Editing a minibinder against a putative redox protein

The target is a putative redox protein, regulator of disulfide bond formation, from Desulfomonile tiedjei.

Target sequence: MDKAGLTALKPKRVIDARWTPCPGPLLEAKDGIGHLKEGDVLEIRSHDPGAPGDISAWARKTGHEFLGFITSQGCDRIFIRKKNHL

Starting minibinder: SQEERNRIRILRLHFLAAKKMMKESPEILREFKRGLRKNGFSLKDFLEGLKIVLESESDEEFERKGRKSLRKMRRIKEIWRKVMQKIILDNQ

This is the structural model for those sequences.
């Protein structure tokens, strides 16, 4: 998804993990996505440049959709869509 | 820049968190030592970086004292990240 599409998303839940070192952002994403319904968007904010990759790999393994991330001033806004997985 | 200042602060926090988690979990310590060795480092390299973190009272002091070590410390943080990701994903 491109930056314009990501900017237009309406996250159901936003997690501020900007000052949370690894593996905190991943654990917050895992906990937060569990409270969402299929199709809902979770946004995670992080200053750790490794967080987008960690969360992407986790989403892929668990069947959720990694939509992308936006970087501005060293803050990544990371977007995942909840998918029901079997 | 603000981006670089944020990256410096989170790097310091990673070293502190890794120290705490390794003290609390023999598995994490064992896996991190293994990851370090596979990448040409040892726990000594991590502890050298941690010393700079502990001796610094601010992000600015840390960046100054650690300037020549920042690239190495970032590589060690990357190893930590991969180790923790593997441990967490293996528990899915």
């Amino acid at each position: 998804m491109d930056k314009a599409g990501l900017t237009a998303l309406k996250p159901k839940r936003v997690i501020d993990a900007r000052w949370t070192p690894c593996p905190g952002p991943l654990l917050e994403a895992k906990d937060g996505i569990g409270h969402l319904k299929e199709g809902d968007v979770l946004e995670i904010r992080s200053h750790d440049p490794g967080a987008p990759g960690d969360i992407s790999a986790w989403a892929r393994k668990t069947g959720h959709e990694f939509l992308g991330f936006i970087t501005s001033q060293g803050c990544d806004r990371i977007f995942i869509r909840k998918k029901n997985h079997l | 820049s603000q981006e670089e200042r944020n990256r410096i602060r989170i790097l310091r926090l990673h070293f502190l968190a890794a120290k705490k988690m390794m003290k609390e979990s023999p598995e994490i310590l064992r896996e991190f030592k293994r990851g370090l060795r596979k990448n040409g480092f040892s726990l000594k390299d991590f502890l050298e970086g941690l010393k700079i973190v502990l001796e610094s009272e601010s992000d600015e002091e840390f960046e100054r004292k650690g300037r020549k070590s920042l690239r190495k410390m970032r590589r060690i943080k990357e190893i930590w990240r991969k180790v923790m990701q593997k441990i967490i994903l293996d528990n899915q």

All structures and binding outcomes here are computed predictions, with no affinity measurements behind them.

The first step applies L89D to the starting design and is predicted to be strongly deleterious. On the binder's fourth helix, L89 rests against target W58 and K61, and its backbone hydrogen-bonds to K61. Aspartate only grazes K61, and binder Q85 also loses its hydrogen bond to target D54. A carboxylate is costly to strip of water, so it probably suits the nonpolar surface around W58 poorly. The starting design remains the running best.

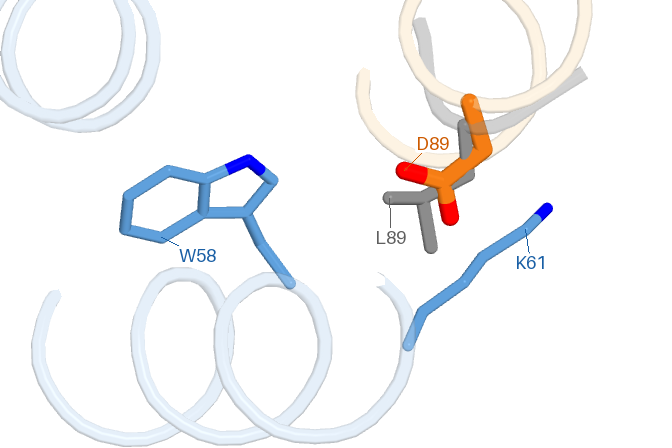
L89D beside target W58 and K61, with the old side chain gray, the new one orange and target residues blue. Only one of the repeated predictions is pictured each time, with dashes for its possible hydrogen bonds; the text goes by what most predictions agree on, which may be fewer bonds.

Next comes L13F + R81F, and predicted affinity decreases sharply. In the running best, L13 on the first helix covers target W19 and P21, while R81 on the fourth lies against target C22 and G50 and forms a salt bridge with D54. The variant cannot be placed reliably on the target. Rigid rings may fit these sites badly, but neither edit can be blamed individually, and both are dropped.

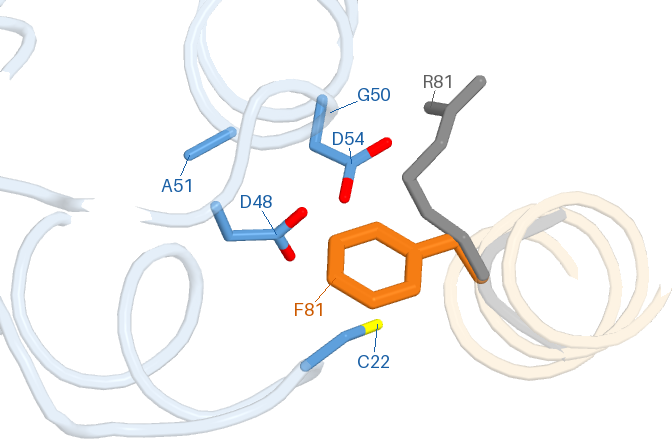
R81F, with the variant laid onto the earlier design's pose, near target C22, G50 and D54.

R9F + L13K is expected to reduce affinity greatly. Binder R9 and L13, a helical turn apart, both touch target W19, and the variant again has no dependable binding mode. Lysine would bring a charge to the rings of target W19 and P21, a plausible cost, though the phenylalanine may contribute too. The pair is discarded.

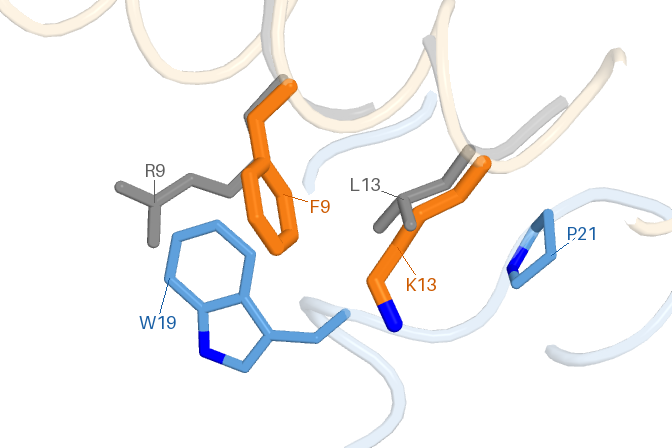
R9F + L13K beside target W19 and P21.

R81Q on its own is predicted to be neutral. Glutamine keeps the packing against target C22 and G50 but gives up the salt bridge to D54. That charge pair therefore seems dispensable here, and a flexible polar side chain can stand in for arginine. With nothing gained, R81 stays.

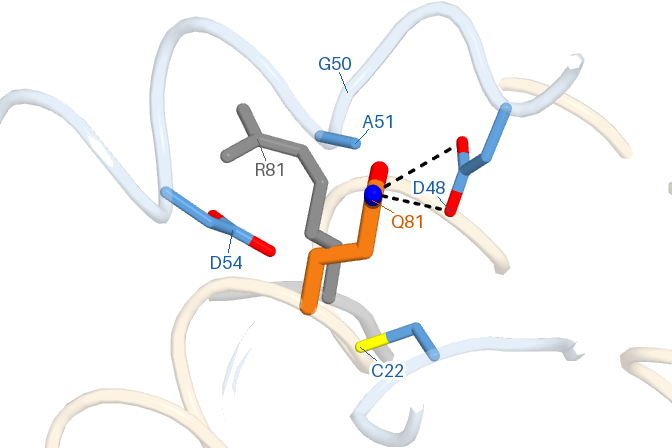
R81Q among target C22, D48, G50, A51 and D54.

The single edit L13D is predicted to be severely damaging. Leucine's contacts with target W19 and P21 give way to a complex too uncertain to interpret. This step isolates binder position 13, and together with the phenylalanine and lysine variants it suggests that the site prefers a moderately sized aliphatic side chain. L13 is retained.

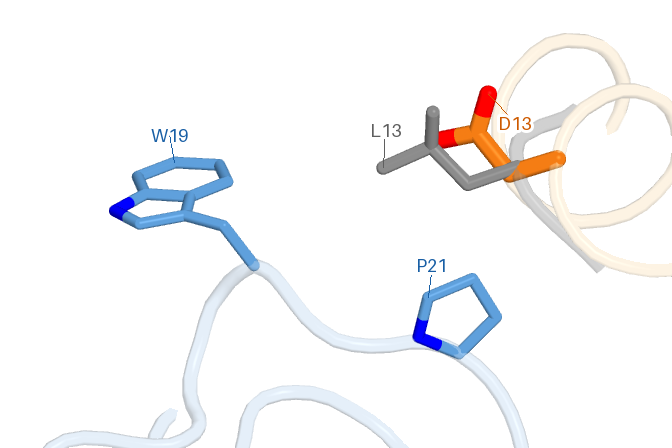
L13D next to target W19 and P21.

With N6I + R9W + M21W, all on the first helix, predicted affinity decreases. Binder I6 keeps asparagine's contact with target H47 but loses W19, W9 touches W19 as arginine did, and W21 extends from target P23 to L27. Binder I10 gains target H47, while L13 comes away from W19. The added bulk may disturb how the helix sits around that tryptophan, although the edits cannot be separated. None is kept.

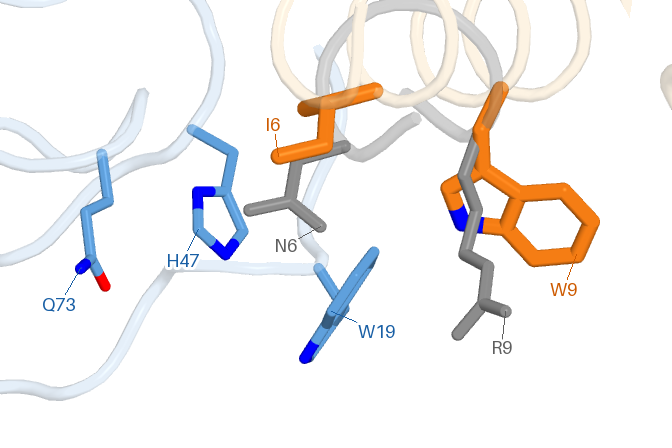
N6I + R9W with target W19, H47 and Q73.

Q92K, at the binder's C terminus, is predicted to be tolerated without benefit. Glutamine only brushes target K30, W58 and T62, and lysine finds no lasting partner. Binder Q85 also loses its hydrogen bond to target D54, at no evident cost. The terminal side chain appears to contribute little, and the running best is unchanged.

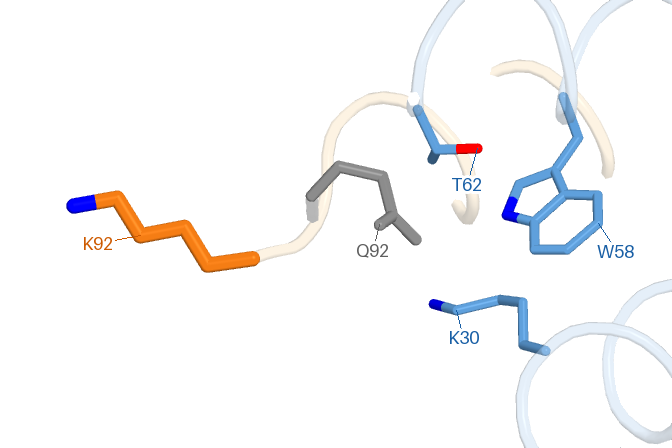
Q92K near target K30, W58 and T62.

E3F + I10Y + M84W is predicted to be neutral overall. Where binder I10 touches target W19 and D48, tyrosine lies against T20, P21, H47 and D48, hydrogen-bonding to D48 and to the backbone of T20 and C22. Binder F3 trades target Q73 for T71 and C75 while keeping G74, and binder W84 adds target C22 to methionine's contact with P23. Binder N6 and R7 gain polar partners, but H14 loses its hydrogen bond to target D48. New hydrogen bonds may merely replace ones made with water or other residues, so a busier interface need not be a better one. These edits are left behind.

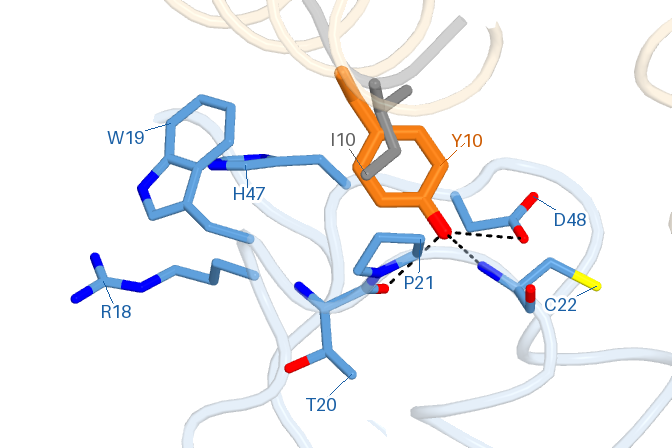
I10Y amid target W19, T20, P21, C22, H47 and D48.

Q85R is expected to enhance affinity. On the fourth helix, glutamine hydrogen-bonds to target D54, whereas arginine stays against the same residue and forms a salt bridge. Giving the carboxylate an oppositely charged partner is the likely source of the gain. Since removing binder R81's bridge to D54 makes little difference, the value of such a pair seems to depend on its position. Q85R becomes the running best.

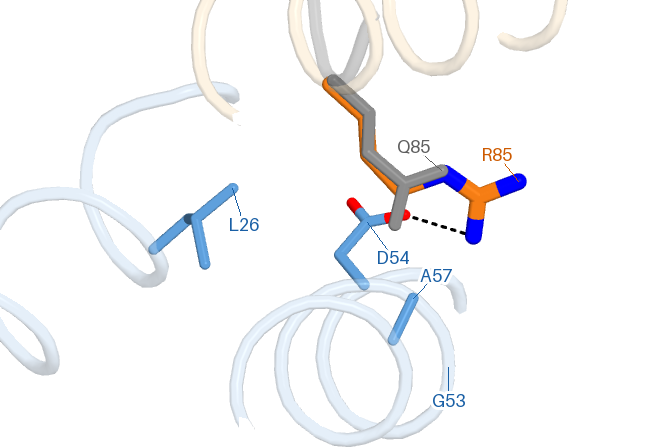
Q85R with target L26, G53, D54 and A57.

On that background, E3S + L89G is predicted to be beneficial. Near the start of the first helix, binder E3 leans on target Q73 and G74, and serine instead hydrogen-bonds to the G74 backbone. Glycine gives up leucine's contact with target W58 but, unlike the earlier aspartate, adds no charge and keeps the backbone hydrogen bond to K61. Binder N6 gains a hydrogen bond to target H47 and binder I10 now touches it, while H14 largely withdraws from target P21 and C22. A better seating of the helix's start could explain the result, but neither edit is tested alone. Both are carried forward.

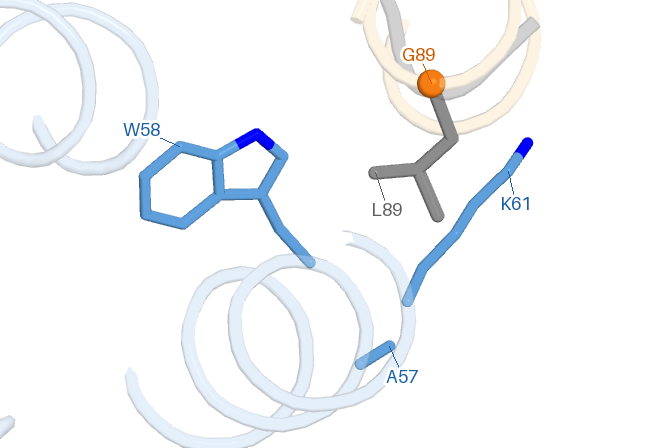
L89G beside target A57, W58 and K61.

I10M + A17F is predicted to be highly deleterious. Methionine keeps isoleucine's contacts with target W19, H47 and D48 and adds P21. Farther along the first helix, phenylalanine covers target P21, C22 and P23, where alanine hardly reaches P21. These contacts do not explain the loss, though crowding around P21 is conceivable. The running best stays as it is.

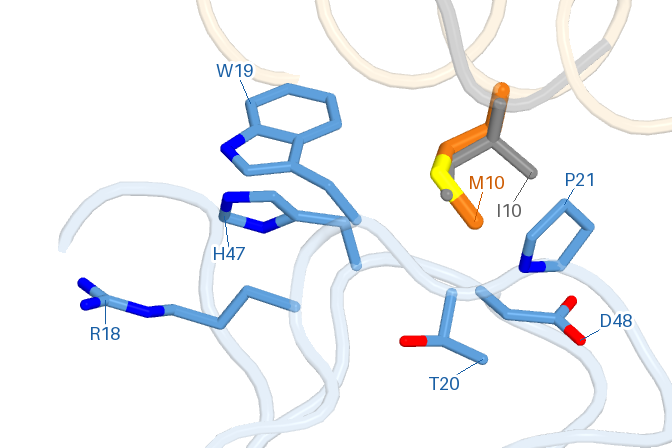
I10M with target W19, P21, H47 and D48.

For H14N + A17F + G89F, predicted affinity increases. Binder H14 only skims target P21 in the running best, whereas asparagine settles against P21 and C22 and hydrogen-bonds to the C22 backbone. Binder F17 again spans target P21 to P23, and binder M21 loses touch with P23. Binder F89 fills the space glycine leaves, meeting target L26, A57, W58 and K61. Covering two largely nonpolar patches while satisfying a backbone group plausibly helps, though no single edit can take the credit. A17F also appears in the previous step, so that loss probably stems from I10M or from the pairing. All three edits join the running best.

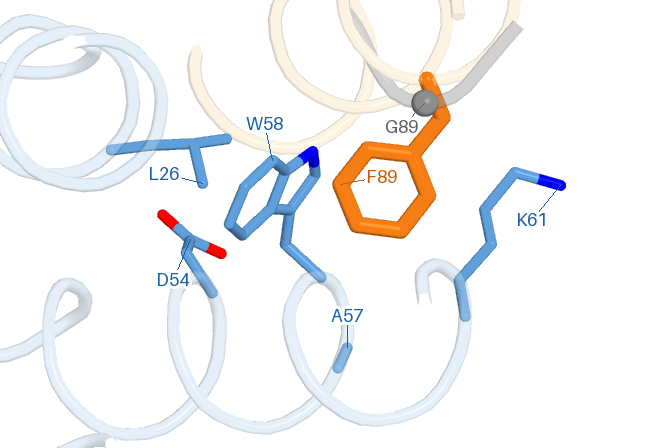
G89F among target L26, A57, W58 and K61.

L29A + R71K leaves predicted affinity about the same. These binder positions, on the second and fourth helices respectively, make no persistent contact with the target before or after editing, which probably explains the indifference. Neither edit is adopted.

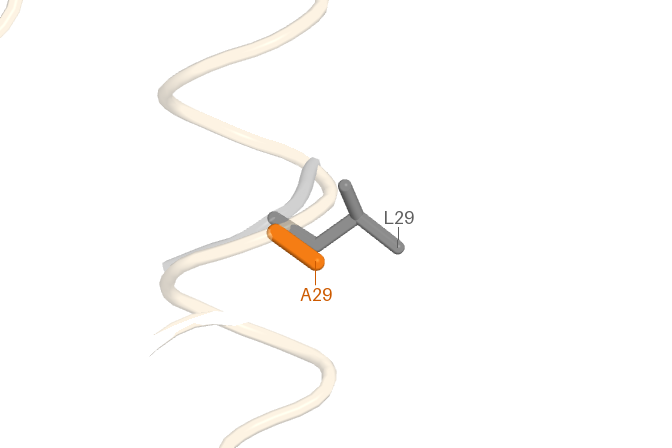
L29A, with no target residue close enough to be drawn.

R71K alone is predicted to be neutral. One positive side chain replaces another away from the interface. Read with the previous step, this suggests that L29A also has little effect, since there is no sign of two effects cancelling. The running best keeps R71.

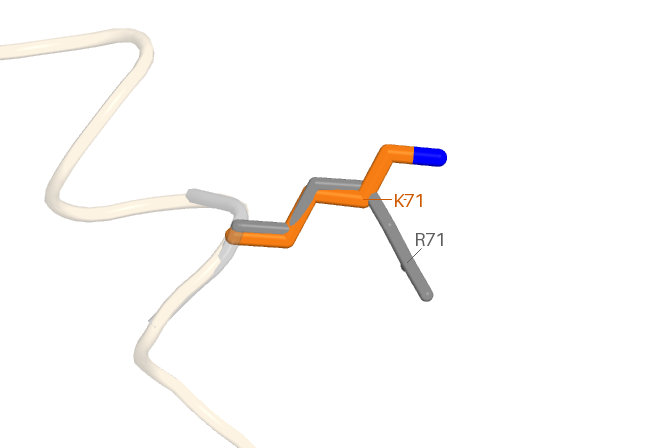
R71K, with no target residue near enough to appear.

R7I + F17W + F89Y is expected to reduce affinity. Binder I7 touches target P49 just as arginine does. Tryptophan at binder position 17 keeps target P21 but leaves C22 and P23 for T20 and G24, and binder M21 returns to P23. Binder Y89 preserves phenylalanine's contacts and adds a hydrogen bond to the target D54 backbone. The larger ring at 17 may fit the loop less well, but the other edits could share the cost. The set is discarded.

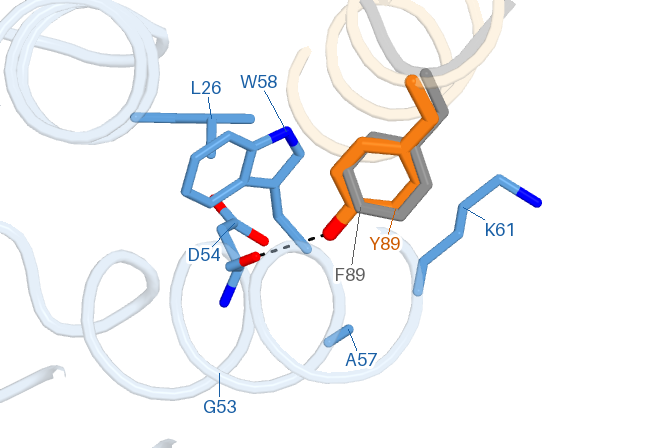
F89Y with target L26, D54, A57, W58 and K61.

K77I + R85W + F89Y, all on the fourth helix, is predicted to be very damaging. Binder K77 and R85 form salt bridges with target D48 and D54 respectively, and both bridges vanish. Isoleucine finds no stable contact, while tryptophan occupies target L26, A57 and W58, the patch that binder F89 covers, leaving Y89 with only K61. Lost charge pairing and competition between the rings are both likely contributors. None of these edits is carried forward.

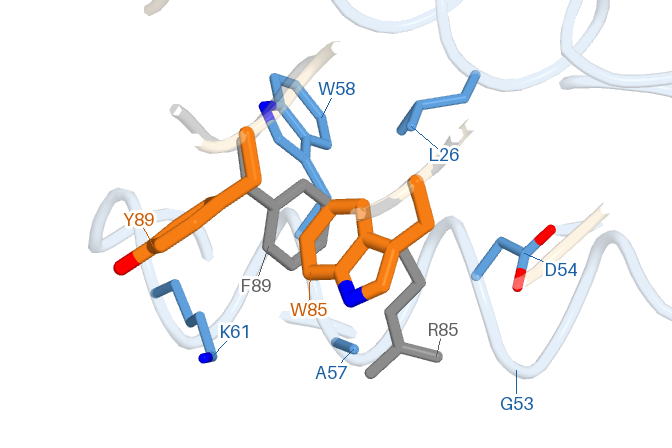
R85W + F89Y near target L26, D54, A57, W58 and K61.

The best design overall carries E3S + H14N + A17F + Q85R + L89F relative to the start. Its predicted affinity is far higher, and its interface is modelled with confidence.

Final minibinder: SQSERNRIRILRLNFLFAKKMMKESPEILREFKRGLRKNGFSLKDFLEGLKIVLESESDEEFERKGRKSLRKMRRIKEIWRKVMRKIIFDNQ

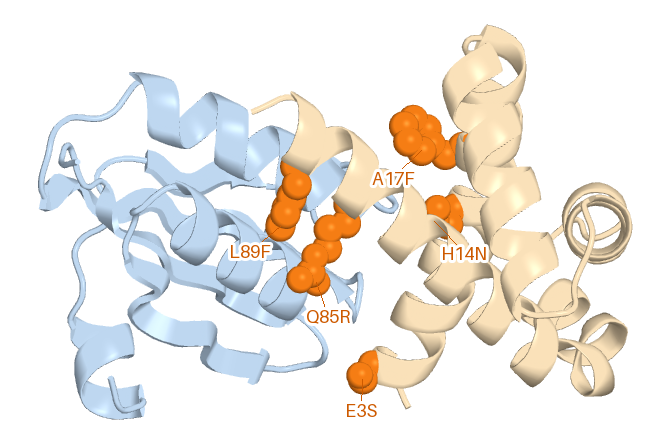
The whole final complex, with the target pale blue, the binder pale orange and side chains that differ from the start as orange spheres.

The predictions favor a binder whose first and fourth helices cover the target loop from W19 to P23. On the first helix, that means aliphatic I10 and L13 against target W19 and P21, flanked by binder N6 and R9. The best design adds a compact hydrogen-bonding residue at 14, phenylalanine at 17 and serine at 3, though each is supported only in combination, and S3 makes no steady contact in the final complex. On the fourth helix, W80 hydrogen-bonds to the target C22 backbone, M84 covers target P23, and I88 reaches target P23, L26 and L27. W80 and I88 are never edited, so their importance is inferred from structure alone.

Around this core, the predictions favor positive side chains facing the target's acids, most clearly arginine at 85 for D54, with lysine at 77 for D48, while position 81 also accepts glutamine. At binder position 89, phenylalanine suits the patch around target W58, although glycine also appears in an improved design. The clearest things to avoid are aspartate at 13 or 89. Combined edits also caution against lysine or phenylalanine at 13, methionine at 10 alongside F17, tryptophan at 9, 17 or 21, tyrosine at 89, and trading the charges at 77 and 85 for hydrophobic bulk.